# Mutating a minibinder against a GRAM domain-containing protein

The target is a GRAM domain-containing protein from the Chryseobacterium group.

Target sequence: MSSPIEIINSTNYIISGEISYMTVFCSSHYFFVKPNTNWESEKRGICPIVQVSAMIRTPRGVFTAKPFVSIGTAYSSFEVIQTRENVFCVTRSRNKTNKKSVILESSDHFF

Starting binder: MKFELTEEDKRLIEKVMAEDKAKRVIKALEEASDMSKEEATDYMLERFYEELTDKEMSFVFQIIVKQFN

Here is the predicted structure of the unmutated complex.
């Protein structure tokens, strides 16, 4: 499996962060994503992901999201959301839909 | 304390974005070479936020994280 890794920024702020992998053979990917946009990695090897962390740059300061943590996952789509004032988390996203489907409620899945 | 971008870093920047843009990004990183990671990130953001794509800016951020103090 060689899908690129997607980071969806569902916040109104610039985010930056790191995708960490299970083995030393896979170097971390770093991402920077403008508000309300998506980012995809270049290529992804076969390395399972163990963590996706993010910092959110707001006018009030830089906040660290609760990271997504795993013992090794092949899941490749993650979303950064704001859950409360100045509180953010990284979570797995459902499969990406086309732009038309983005108008639909984005809370349509538990994973 | 000042660092210099490696020739490998310059080559990679030139590979991921247009030559004209790459030259300006390289020069800005060199100008920021004695800044902290946080200062350099803010500087590059202020200067290039509107000009670089998320992929290009992510690559710049990777260089800052790996090379700056």
């Amino acid at each position: 499996m060689s899908s690129p890794i997607e980071i969806i920024n569902s916040t109104n702020y610039i985010i930056s962060g790191e995708i960490s992998y299970m083995t030393v053979f896979c170097s971390s990917h770093y991402f920077f994503v403008k508000p309300n946009t998506n980012w995809e990695s270049e290529k992804r090897g076969i390395c399972p992901i163990v963590q996706v962390s993010a910092m959110i740059r707001t006018p009030r300061g830089v906040f660290t999201a609760k990271p997504f943590v795993s013992i090794g996952t092949a899941y490749s789509s993650f979303e950064v959301i704001q859950t409360r004032e100045n509180v953010f988390c990284v979570t797995r996203s459902r499969n990406k839909t086309n732009k038309k489907s983005v108008i639909l409620e984005s809370s349509d899945h538990f994973f | 304390m000042k660092f210099e971008l490696t020739e490998e870093d310059k080559r990679l920047i030139e590979k991921v974005m247009a030559e004209d843009k790459a030259k300006r990004v390289i020069k800005a990183l060199e100008e920021a070479s004695d800044m902290s990671k946080e200062e350099a990130t803010d500087y590059m953001l202020e200067r290039f936020y509107e000009e670089l794509t998320d992929k290009e800016m992510s690559f710049v951020f990777q260089i800052i994280v790996k090379q700056f103090n």

All structures and binding changes described here are computational predictions, not experimental observations.

## 1. What does E38W+F61L+V65S do to the binder?

Result: The variant ranks worse than the starting design, our baseline.

Helix 3 trades an acid for a bulky aromatic, while helix 4 loses a ring and gains a small polar residue. Neither design has a reliable placement on the target, so contacts cannot explain the difference.

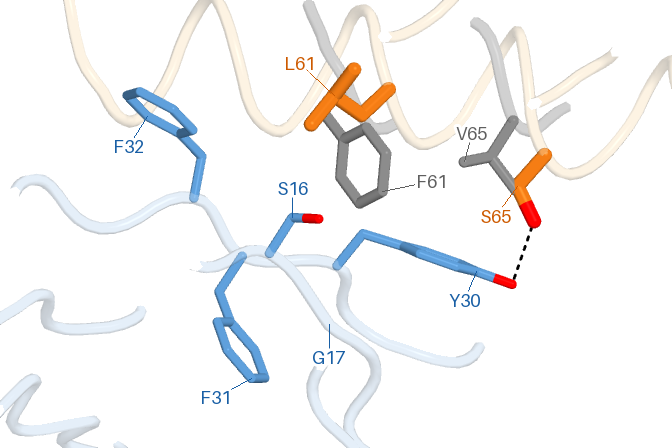
F61L and V65S near target Ser16, Gly17, Tyr30, Phe31 and Phe32, with old side chains gray, new ones orange and target residues blue. Dashes in these pictures mark polar contacts in a single prediction; the discussion ignores those that don't recur across predictions.

## 2. How does Y49F+M57V+F61P+V65T fare?

Result: These mutations are predicted to diminish binding.

Position 49 in helix 3 loses its hydroxyl, and the other three changes fall in helix 4. Proline tends to disrupt helices, which may contribute, but the binding mode is still too uncertain to say.

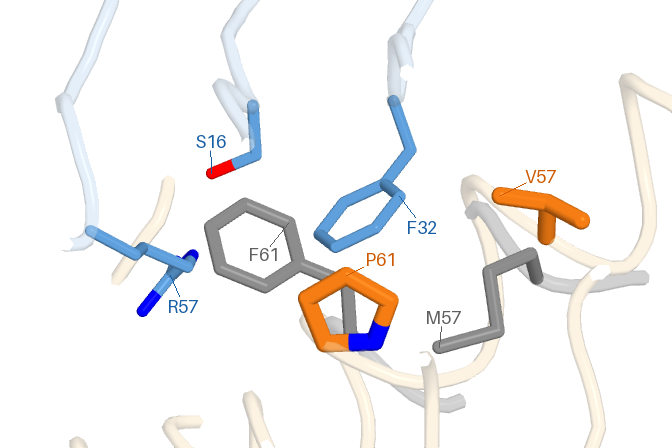
F61P and M57V near target Ser16, Phe32 and Arg57, with the old binder laid onto the new pose.

## 3. What happens with D54E?

Result: The predicted effect is negative.

This helix 4 mutation keeps the negative charge and lengthens the side chain by one carbon. The binder still has no well-defined position on the target.

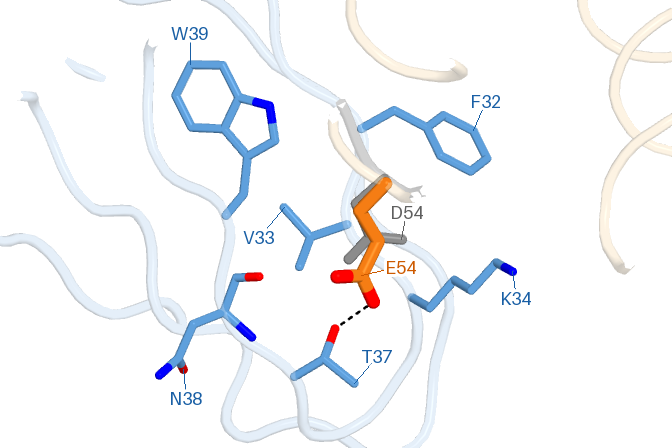
D54E beside target Phe32, Val33, Lys34, Thr37, Asn38 and Trp39.

## 4. What about F61Q?

Result: Glutamine is computed to be unfavorable.

A flexible amide replaces the aromatic ring in helix 4. With no trustworthy pose before or after, the loss cannot be traced to a contact.

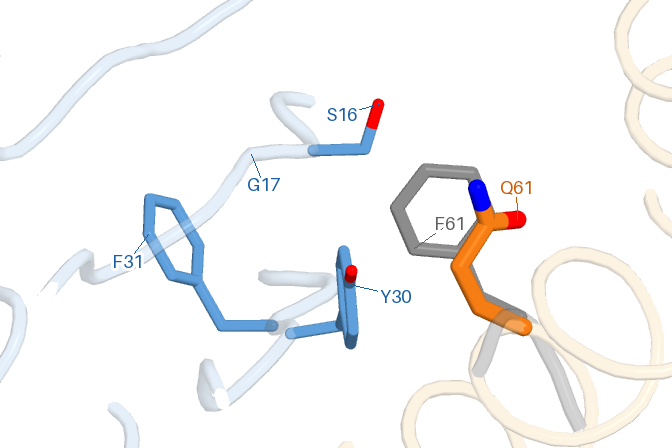
F61Q near target Ser16, Gly17, Tyr30 and Phe31.

## 5. How does D54N compare?

Result: It is predicted to boost binding greatly and becomes the baseline.

The binder now has a well-defined pose. Its Asn54 rests against target Val33, Lys34 and Trp39, and hydrogen bonds to Thr37 and the backbone of Lys34 and Asn38.

Asparagine is about the size of aspartate, but it is neutral and can donate hydrogen bonds as well as accept them. That probably suits a site lined with backbone groups, and would explain why glutamate, another acid, does not help.

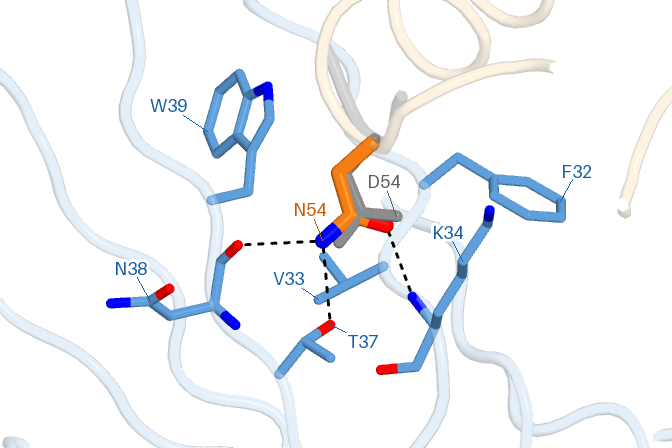
D54N beside target Phe32, Val33, Lys34, Thr37, Asn38 and Trp39.

## 6. What comes of T41I+E56Q+F61Y+Q62E?

Result: The combination ranks better, and all four mutations carry forward.

In the binder's helix 4, Tyr61 keeps phenylalanine's packing against target Ser16, Gly17 and Tyr30, and adds a hydrogen bond to Ser16. Glu62 lies against target Tyr30 as glutamine did, and position 56 stays off the interface. In helix 3, Ile41 takes over threonine's contact with target Arg57.

The new hydrogen bond is a plausible contributor, though no mutation is tested alone. The gain comes despite lost salt bridges from binder Asp42 to target Arg57 and binder Lys55 to target Glu42, and lost packing between binder Asn54 and target Trp39.

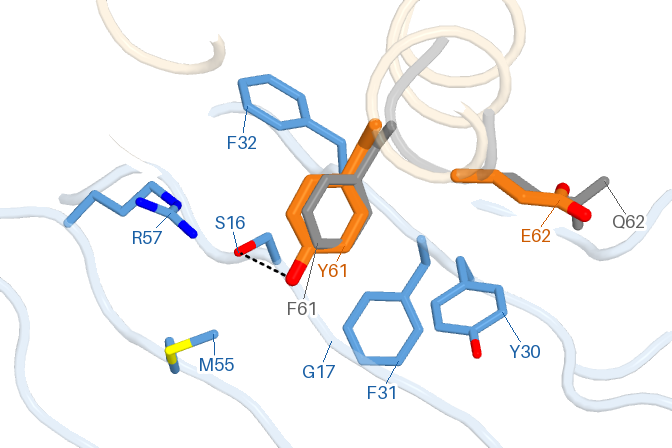
F61Y and Q62E with target Ser16, Gly17, Tyr30, Phe31, Phe32, Met55 and Arg57.

## 7. Where does V16I+I41M+L45A+S58Q lead?

Result: The predicted effect is strongly negative.

The binder loses its defined pose. In the baseline, its Ser58 in helix 4 nestles against target Phe31 and Trp39, hydrogen bonding to Trp39 and the Phe32 backbone. Glutamine may be too long for that space.

In helix 3, alanine also shortens a side chain that reached target Ile14 and Phe32, and methionine replaces the isoleucine against target Arg57. Binder Val16, in helix 1, had no lasting contact. The mutations' effects cannot be separated.

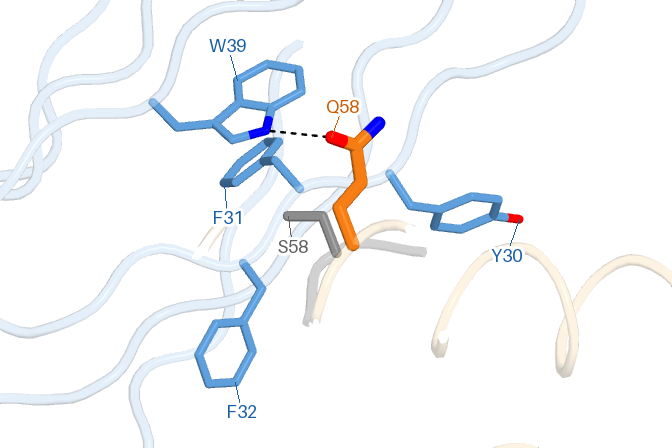
S58Q among target Tyr30, Phe31, Phe32 and Trp39.

## 8. What does E38R+I41M+L52F change?

Result: This variant ranks worse than the baseline.

Reversing the charge at binder position 38 removes a salt bridge to target Arg57, and the new arginine touches target Val62 instead. Binder Met41 lies against target Phe32 rather than Arg57. Phe52, in a binder loop, keeps the backbone hydrogen bond to target Lys34.

Binder Asp42 and Leu45 pick up contacts with target Arg57, but Tyr61 loses its hydrogen bond to target Ser16. The new contacts apparently fail to make up for the old.

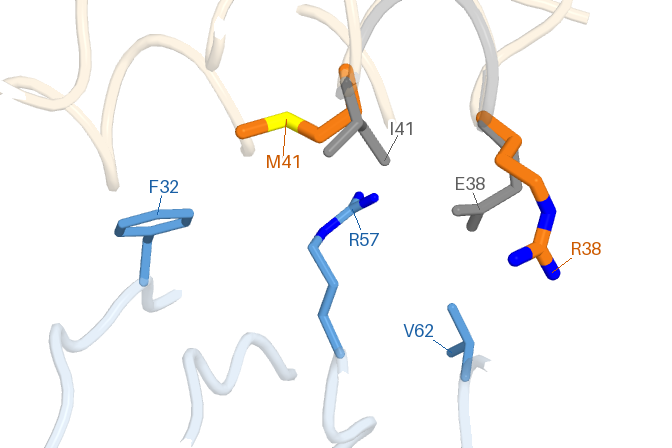
I41M and E38R near target Phe32, Arg57 and Val62.

## 9. How does E38D+L45V+N54R+E62W perform?

Result: It is computed to be highly unfavorable.

No dependable pose remains. Arginine is much longer than the binder's Asn54 and positively charged, so it probably cannot reproduce the compact hydrogen bonding beside target Lys34.

The other mutations shorten the acid paired with target Arg57, trim the leucine against target Ile14 and Phe32, and add bulk beside target Tyr30. Any of them could contribute.

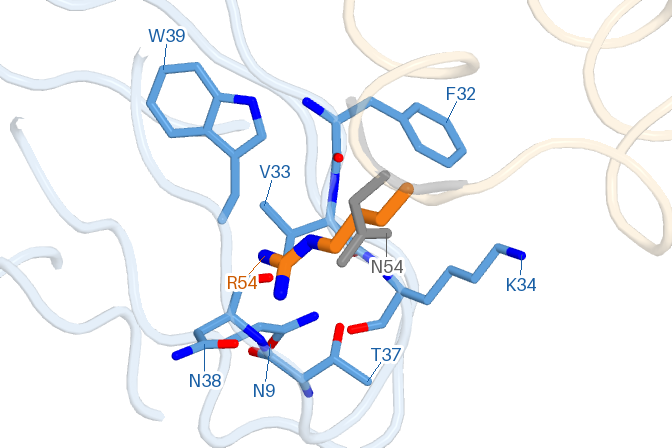
N54R near target Asn9, Phe32, Val33, Lys34, Thr37, Asn38 and Trp39, with the variant laid onto the earlier design's pose.

## 10. What is the effect of I41F+L45M+M57V?

Result: The trio is predicted to diminish binding sharply.

All three new side chains touch target Phe32. Binder Phe41 adds this contact while keeping the one with target Arg57, Met45 gives up target Ile14, and Val57 stays on the ring that methionine touched. Binder Tyr61 loses its hydrogen bond to target Ser16.

Reshaping the packing around one ring may disturb the fit nearby, though these modest contact changes do not fully explain so large a drop.

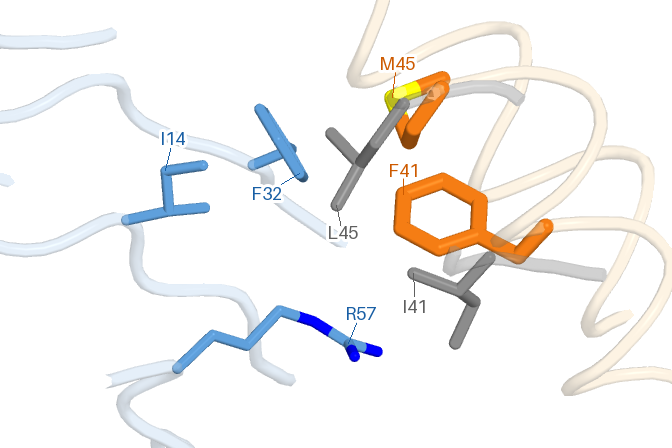
L45M and I41F with target Ile14, Phe32 and Arg57.

## 11. What follows from L12K+E14N+L45T?

Result: The predicted effect is positive, making this the new baseline.

Binder positions 12 and 14, in helix 1, make no persistent target contact before or after. In helix 3, the smaller, more polar Thr45 keeps leucine's contact with target Phe32 but loses target Ile14. Binder Lys55 regains its salt bridge to target Glu42.

The helix 1 mutations make the binder more positive, which might act indirectly. Still, the contacts do not clearly explain the gain, and no single mutation can take credit.

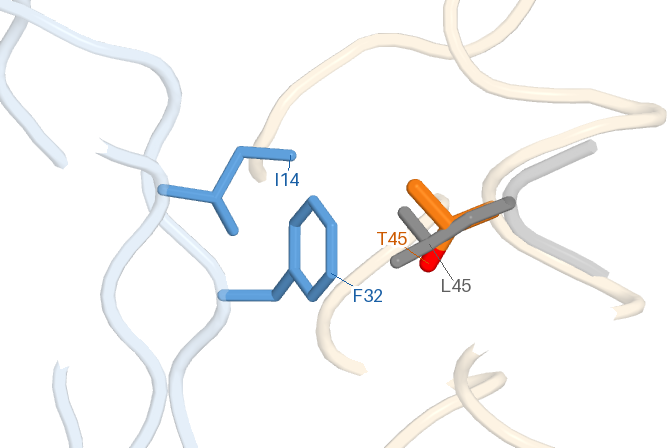
L45T beside target Ile14 and Phe32.

## 12. How does D9N+E30L+N69Q turn out?

Result: The set is computed to be unfavorable.

These binder positions lie in helix 1, helix 2 and the chain's end, and none engages the target with either side chain. The salt bridge from binder Lys55 to target Glu42 disappears, but any link to the mutations is indirect.

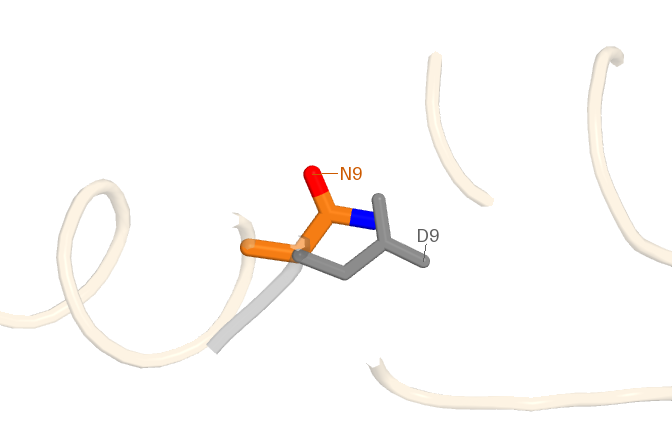
D9N, with no target residue close enough to be drawn.

## 13. What does T53D do?

Result: Predicted binding is essentially unchanged, and the baseline keeps threonine.

Either side chain at this binder loop position only grazes target Lys34, and aspartate forms no salt bridge with it. The pairing of binder Lys55 with target Glu42 is lost again, here without evident cost, suggesting that it is not decisive.

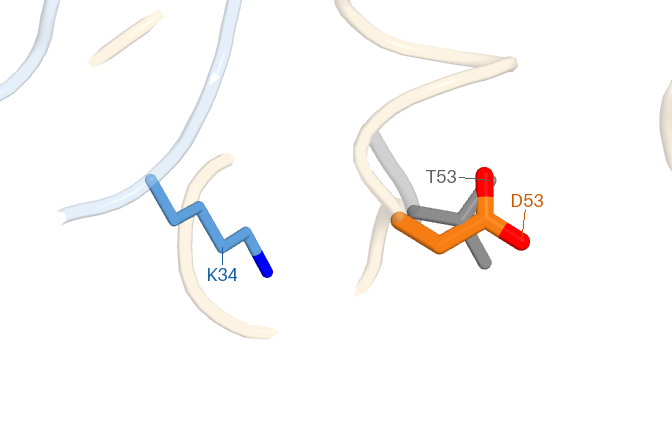
T53D next to target Lys34.

## 14. What happens with Y49D+L52W+T53E+N54L?

Result: The variant ranks far worse.

Its placement on the target becomes uncertain. In the baseline, binder Tyr49 covers target Ile14, Phe32 and Lys34, and both Tyr49 and Leu52 make backbone hydrogen bonds with that lysine. Aspartate removes the aromatic surface, while tryptophan and glutamate add bulk and charge to the loop.

Leucine at binder position 54 is close to asparagine in size, but its side chain cannot hydrogen bond. That and the missing tyrosine are likely causes, though neither is isolated.

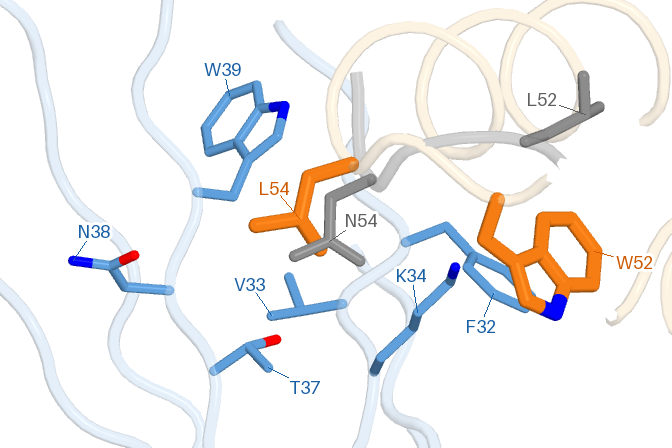
N54L and L52W near target Phe32, Val33, Lys34, Thr37, Asn38 and Trp39, with the variant laid onto the earlier design's pose.

## 15. How about A40I?

Result: Isoleucine is predicted to diminish binding.

Neither residue at this helix 3 position holds a contact with the target. The bulkier, branched side chain may disturb the binder's own packing. Binder Lys55 also lets go of target Glu42, but T53D does the same without a penalty.

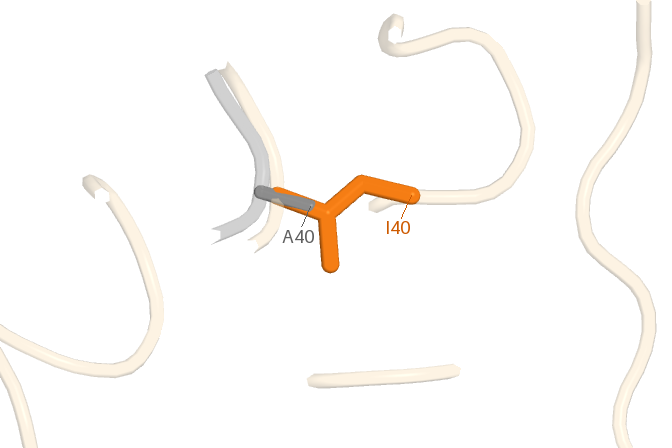
A40I, with no target residue within drawing range.

## 16. What does E50D bring?

Result: The predicted effect is neutral, so glutamate stays.

Shortening this helix 3 acid preserves its charge, and neither version makes a lasting target contact.

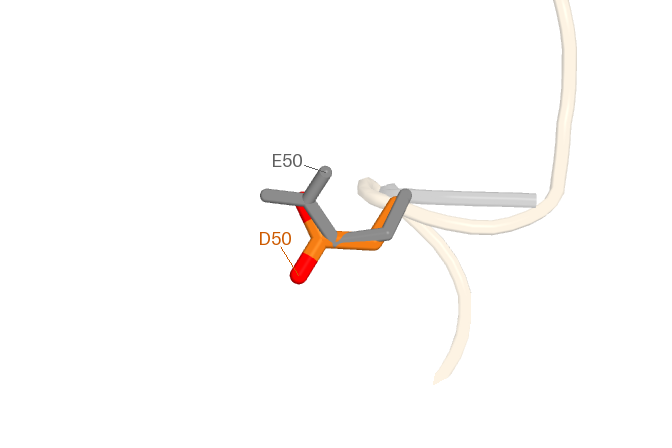
E50D, with no target residue near enough to show.

## What this target wants

The best design is variant 11, which ranks far better than the start and has a confidently predicted interface. It carries L12K+E14N+T41I+L45T+D54N+E56Q+F61Y+Q62E.

Final sequence: MKFELTEEDKRKINKVMAEDKAKRVIKALEEASDMSKEEAIDYMTERFYEELTNKQMSFVYEIIVKQFN

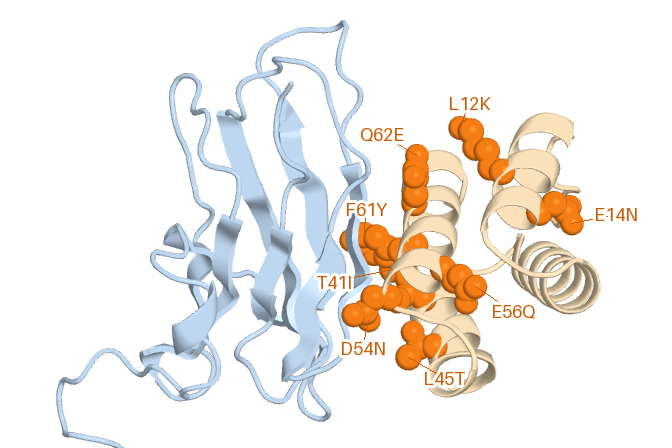
The final complex, with the target pale blue, the binder pale orange and side chains that differ from the start as orange spheres.

Above all, the predictions favor asparagine at binder position 54, a compact, neutral amide that hydrogen bonds to target Lys34, Thr37 and Asn38. D54N is the only mutation shown to help on its own.

The rest of the favored interface is supported by modelled contacts and combined mutations. In binder helix 4, small, polar Ser58 fits by target Phe31 and Trp39, and aromatic Tyr61 offers a hydroxyl to target Ser16. Binder Glu62, Val65 and Lys66 lie against target Tyr30.

Target Phe32 takes packing from binder Thr45, Tyr49 and Met57, while binder Tyr49 and Leu52 make backbone hydrogen bonds with target Lys34. Target Arg57 is met by an acid, binder Glu38, and a hydrophobic side chain, binder Ile41. The salt bridge from binder Lys55 appears optional.

The predictions argue against acids at binder position 54 and isoleucine at 40. With less certainty, they also disfavor arginine or leucine at 54, a longer side chain at 58, a positive charge at 38, methionine or phenylalanine at 41, and losing the ring at 49 or 61.